The target is a MarR-family DNA-binding transcriptional regulator from Actinomycetota.

Target sequence: MPSSETARDRVDGLLAVIAERDPDRDLNAKAVTWRLRRASHRIDTEIRRQLAAKGMELWELEILCALRNGGGTLTMGALLDAAQITSGAITNRVARLERDGYVRREMAADDRRQVLVTITPAGLERNWAVIAANNAAEQEIFGDIDPDLQRGLAQDLRRLLLAVEGPDPTSKTGPGPIRETPL

Starting nanobody binder, numbered sequentially: ELQLVESGGGLVQAGGSLTVSCAASGFTLSKALSGWSRQAPGKERELVAAIVNVGIVTYADTVKGRFTISRDNAKNTLYLQMNSLKPEDTAMYYCAAIWPGGGGPYGEGKDYWGQGTQVTVSG

Predicted complex (target, then binder):
């Protein structure tokens, strides 16, 4: 029986209906799955809203960061893979970035059917601006949430991803050698 | 570990030329995006030229046609040749290594900047 000291989220109510009909059922997987889907949607919606208020789109971050992480130039196909965008969206988004001066398209020297996408200096400055806006949005969303709750959740999600996906096979394949943060 | 050391700045007359260089250590320039930025007193820092891992170069409109960025992979050294210099080109010029490895998605890695070399255009 809920008390005035025990707040309920919406998932508590949905699970209670199931538990009433089937009190012996293990609902742990559903409790995790429904909350992850709901939290992800709420956070994404708020980030997109805050970026839009600054005239920015989340997909700008995805494309420009993929180019930067790829050393500044990628083929259109490699960009699609790195940014994990559907093929139908990427051509229009690259064209928008090019109109705004953030990227440049050119045919590959050794294969005229391949299009290279290169980030410009203006595109790098735009990328830094969108990163800063995204970070500010995350800080605002989580700013009143207990830091210990944030750390605990991040660790539990890390464990979940390791269990579901395994270790990242590309963790040592970043651009060029660089010493990571000193221990 | 990672170091960027600029040199070659100085005083030059308007219309003149100057080349600045940047010796990189701790990473391989040909595997990174690198470039040159500048900051004049009271102004924001401006990235003026970039060279990508495969050697394609890009420029800010303010310097296009006058500045040339290049890279010597054997010496791990970045250059900026500045021609037709104007008084408004007066600035501290910084070598940049832009995400030279490591870091997370969405560009949360570290960009590195040297200490800079002063270019002063008189006249």

All structures and binding outcomes here are computed predictions, not measurements.

## Variant 1

Are the binder edits V52→S and E108→H predicted to give stronger binding than the starting design?

Prediction: Yes, far stronger, and both edits carry forward. In CDR2, S52 keeps valine's contact with target G72 and adds a hydrogen bond to target T73, which valine's side chain cannot make. In CDR3, H108 trades a hydrogen bond to target N135 for packing against target W128 and I131. This variant alone cannot show which edit matters more.

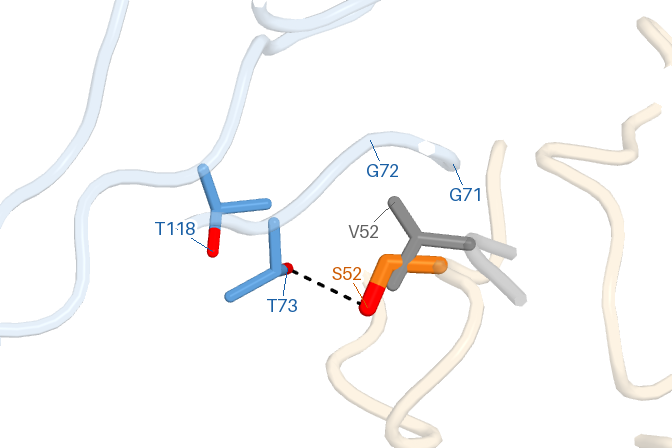
V52→S near target G71, G72, T73 and T118, with the old side chain gray, the new one orange and target residues blue. Dashes in these pictures mark polar contacts in a single prediction; the description keeps to bonds found in a majority of the models.

## Variant 2

Do L33→D and H108→W make the modelled association less stable than that of the best design so far?

Prediction: Yes, far less stable. L33 in CDR1 had rested against target R68, G71, G72 and L124, and H108 against target W128 and I131. The variant cannot be placed reliably on the target. Burying a charge at 33 or crowding the site at 108 could be responsible.

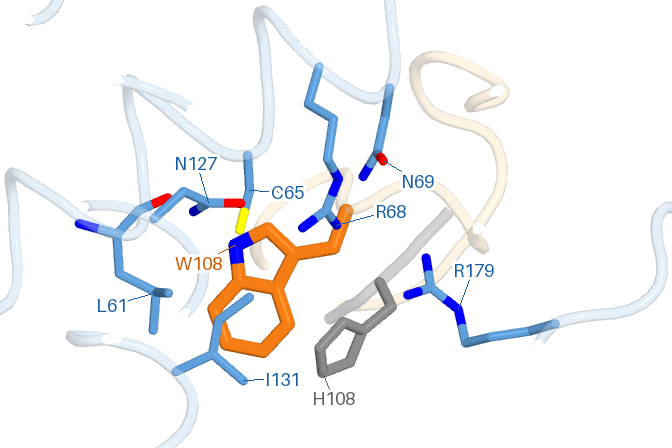
H108→W laid onto the earlier design's pose, near target residues including C65, R68 and I131.

## Variant 3

Are Y59→P and D111→T predicted to strengthen or weaken binding?

Prediction: Neither; binding stays about the same. CDR2 position 59 only grazes target P121 before and after. In CDR3, D111 brushes target W128, I178, R179 and P182, while threonine brushes just W128. Such marginal contacts probably leave little to lose.

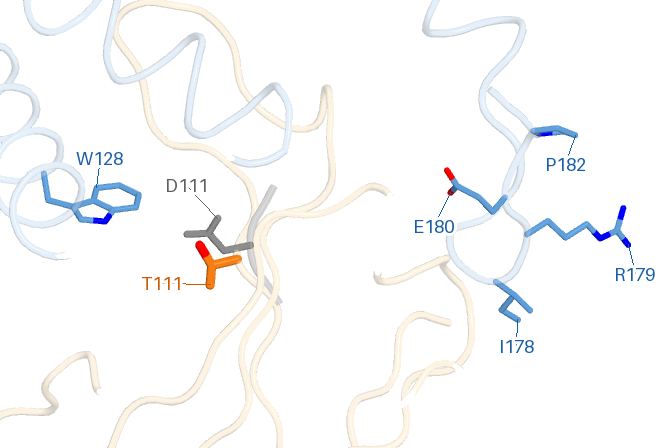
D111→T with target W128, I178, R179, E180 and P182.

## Variant 4

Do K31→E and G104→K bring stronger computed binding than the best design so far?

Prediction: No, binding is comparable. CDR1 position 31 merely skims target G71 with either charge. In CDR3, K104 forms a backbone hydrogen bond to target N69, which glycine hardly contacted, but binder G101 loses its own bond to N69, so the changes may offset.

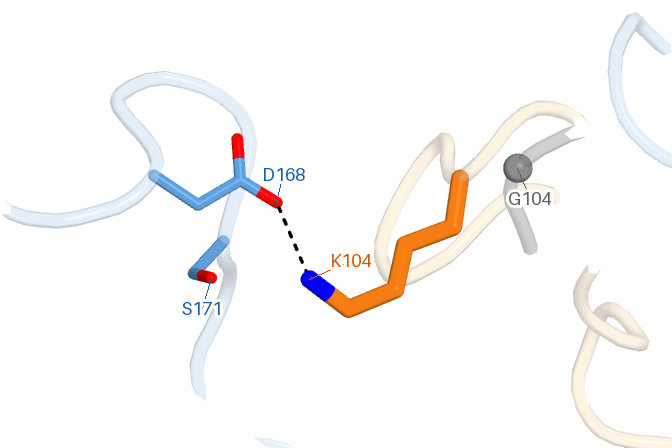
G104→K with target D168 and S171.

## Variant 5

Does N53→I make the predicted association less stable?

Prediction: No, it becomes more stable, and this is now the best design so far. In CDR2, I53 gives up asparagine's hydrogen bonds to the target backbone at G70 and T73, but keeps its backbone bond and packing with target G71. Elsewhere, binder K110 and Y112 gain contacts along target I178 to E180. Asparagine's bonds may not have repaid the cost of shedding water.

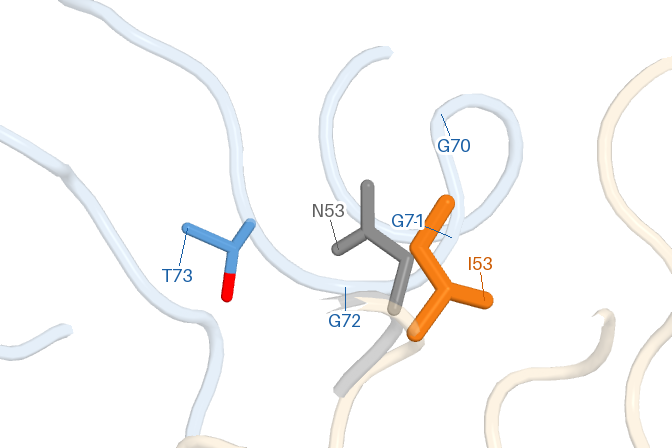
N53→I with target G70, G71, G72 and T73.

## Variant 6

Is V57→W expected to strengthen or weaken binding?

Prediction: It weakens binding. This CDR2 position hydrogen-bonds to target R104 through its backbone with either residue, so the large ring adds no contact. Binder Y112 loses its bond to the backbone of target I178, but the local contacts do not explain the decline.

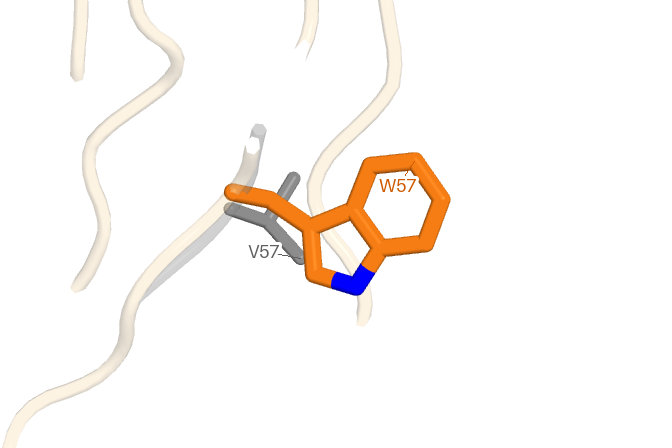
V57→W, with no target residue near enough to draw.

## Variant 7

Do L33→R and S52→P improve predicted binding over the best design so far?

Prediction: No, binding weakens greatly, and no dependable bound arrangement emerges. Arginine puts a long, charged side chain where leucine fitted against target G71, G72 and L124. Proline removes the hydroxyl available to target T73 and restricts the CDR2 backbone. Either edit could account for the loss.

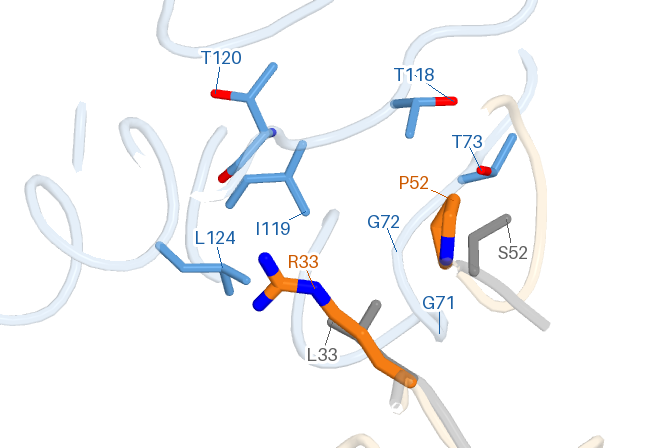
L33→R and S52→P laid onto the earlier design's pose, near target residues including G71, G72, T73 and L124.

## Variant 8

Does H108→E destabilize the modelled complex?

Prediction: No, stability is about the same. The restored glutamate loses histidine's packing with target R68, keeps contact with target I131 and hydrogen-bonds to target N135. This suggests that S52 supplied most of the gain in variant 1.

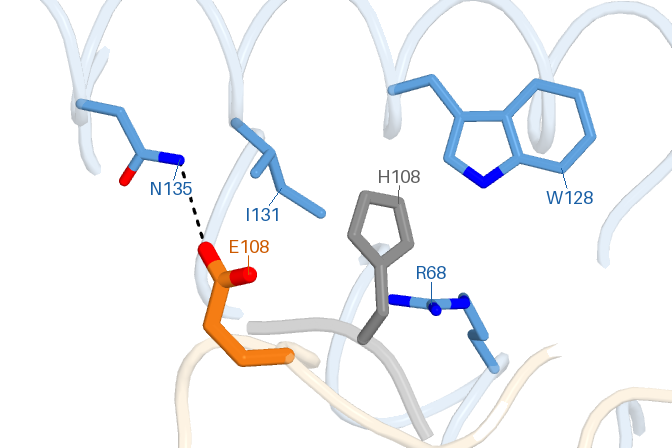
H108→E with target R68, W128, I131 and N135.

## Variant 9

Are I56→N and G103→L predicted to tighten or loosen binding?

Prediction: They loosen it. In CDR2, I56 lay against target E106 and T118; asparagine hydrogen-bonds to both but packs only against T118. CDR3 position 103 stays peripheral, while binder Y106 loses its contacts with target L58 and E62. Lost packing in either loop could be the cause.

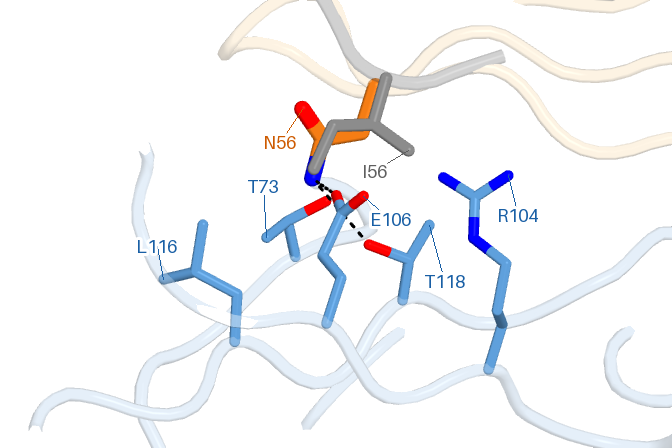
I56→N with target T73, R104, E106, L116 and T118.

## Variant 10

Does G101→P give stronger modelled binding than the best design so far?

Prediction: No, the two roughly match. Proline lacks an amide hydrogen, and the backbone bond to target N69 passes to binder G102. Binder P105 gains packing with target E62 and A66 as binder Y106 loses some, so CDR3 appears to compensate.

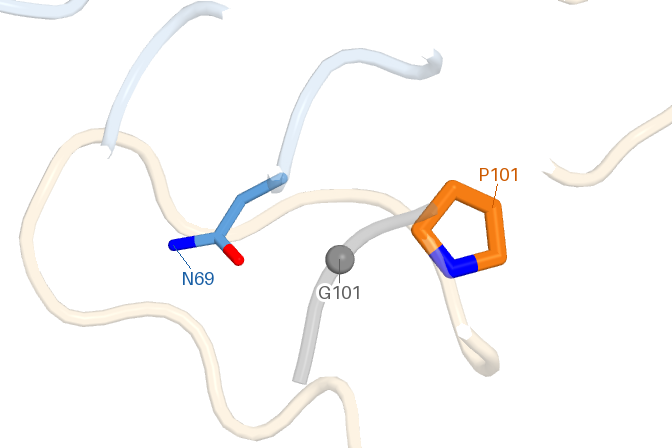
G101→P with target N69.

## Variant 11

Do I53→T and H108→D make the computed association less stable?

Prediction: No, stability changes little. T53 retains the backbone bond and packing with target G71, perhaps because threonine branches close to the backbone as isoleucine does. The short D108 gives up packing against target R68 and I131, with no evident net cost.

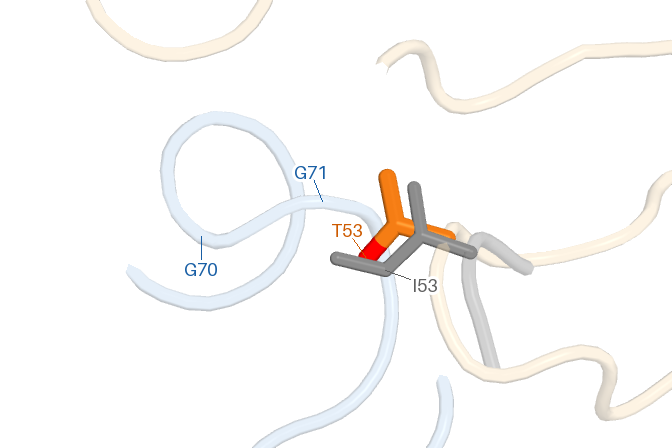
I53→T with target G70 and G71.

## Variant 12

Is W99→Y predicted to strengthen or weaken binding?

Prediction: Neither; binding remains similar. W99 in CDR3 lies against target P175 and I178, whereas tyrosine finds no lasting contact. This loop near the target's C-terminus may be too mobile to contribute much.

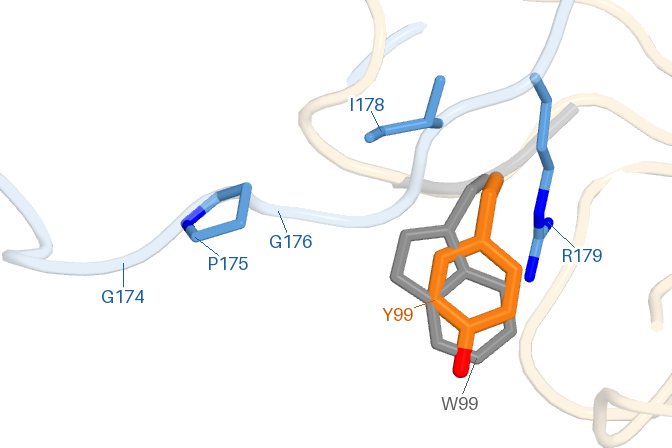
W99→Y with target G174, P175, G176, I178 and R179.

## Variant 13

Does H108→D alone bring stronger predicted binding than the best design so far?

Prediction: No, binding is about level. Aspartate only brushes target R68 and I131, where histidine packed. Binder D111 and W113 pick up contacts with target W128, which may make up the difference.

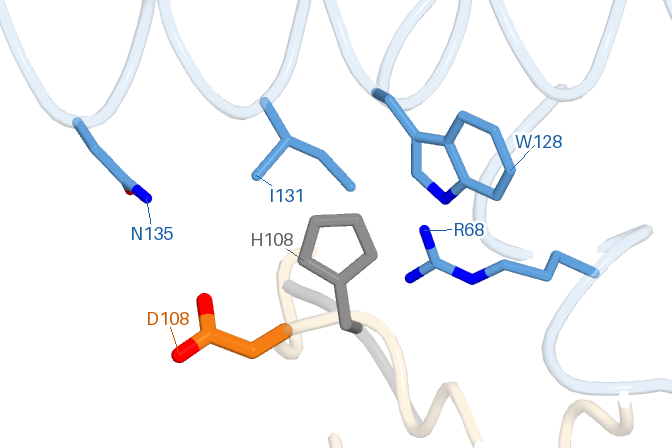
H108→D with target R68, W128, I131 and N135.

## Variant 14

Does I56→D make the modelled association less stable?

Prediction: Yes, it becomes less stable. Aspartate hydrogen-bonds to target T73 and T118, but loses isoleucine's packing and sets a negative charge beside target E106. Repulsion probably contributes, though the decline in variant 9, with neutral asparagine, hints that nonpolar packing matters too.

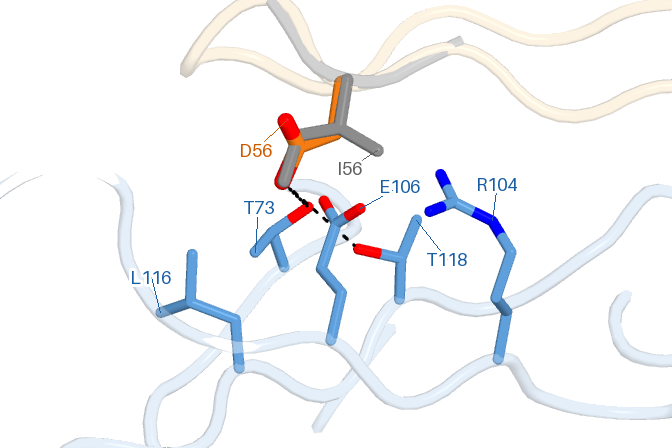
I56→D with target T73, R104, E106, L116 and T118.

## Variant 15

Is W99→V expected to raise or lower affinity?

Prediction: Neither; affinity stays much the same. Valine does not maintain tryptophan's contacts with target P175 and I178, and binder Y112 loses packing with target I178 and R179. As with tyrosine, contact with this stretch appears dispensable.

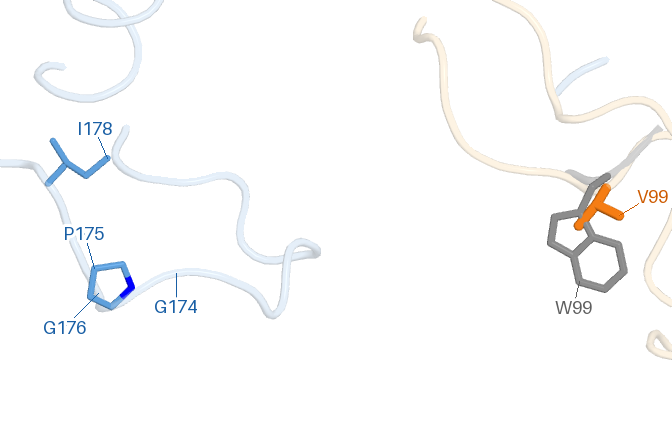
W99→V with target G174, P175, G176 and I178.

## Variant 16

Do I53→T and Y106→F give stronger computed binding than the best design so far?

Prediction: No, binding is about equal. T53 again preserves the contacts with target G71. In CDR3, F106 still meets target L61 but loses tyrosine's hydrogen bond to target E62 and its packing with L58 and E62, suggesting that the hydroxyl is not essential.

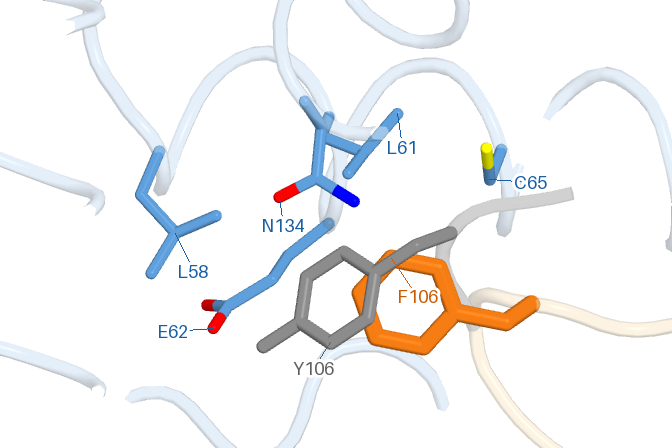
Y106→F with target L58, L61, E62, C65 and N134.

## What does this target want from a binder?

The best design overall is variant 5, carrying V52→S, N53→I and E108→H. It is predicted to bind far better than the start, with moderate confidence in its modelled interface.

Final sequence: ELQLVESGGGLVQAGGSLTVSCAASGFTLSKALSGWSRQAPGKERELVAAISIVGIVTYADTVKGRFTISRDNAKNTLYLQMNSLKPEDTAMYYCAAIWPGGGGPYGHGKDYWGQGTQVTVSG

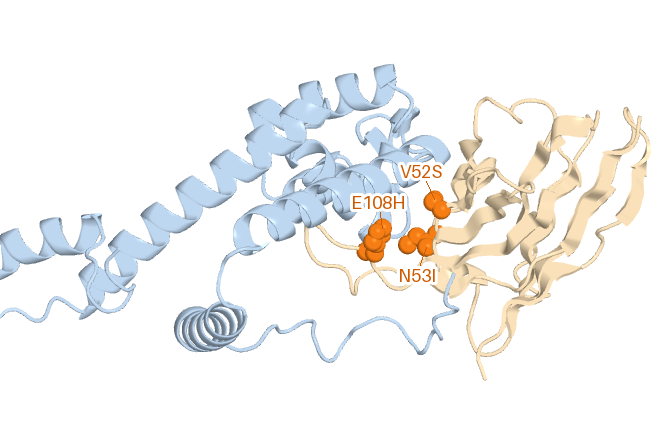
The final complex, with the target pale blue, the binder pale orange and side chains that differ from the start as orange spheres.

The predictions favor a close fit between CDR2 and target G71 to T73, E106 and T118. That means a small hydrogen-bonding serine at binder position 52, isoleucine or apparently threonine at 53, and a nonpolar side chain at 56. Leucine at 33 is worth keeping against target G71, G72 and L124, although it was never edited alone.

CDR3 makes many contacts but appears more tolerant, accepting smaller residues at 99, phenylalanine at 106, and histidine, glutamate or aspartate at 108.

The predictions disfavor aspartate at 56, tryptophan at 57 and I56→N paired with G103→L. The largest losses come from a charge at 33 combined with tryptophan at 108 or proline at 52. Extra hydrogen bonds are no guarantee of better predicted binding: the one at 52 adds to existing packing, while those at 56 come at its expense.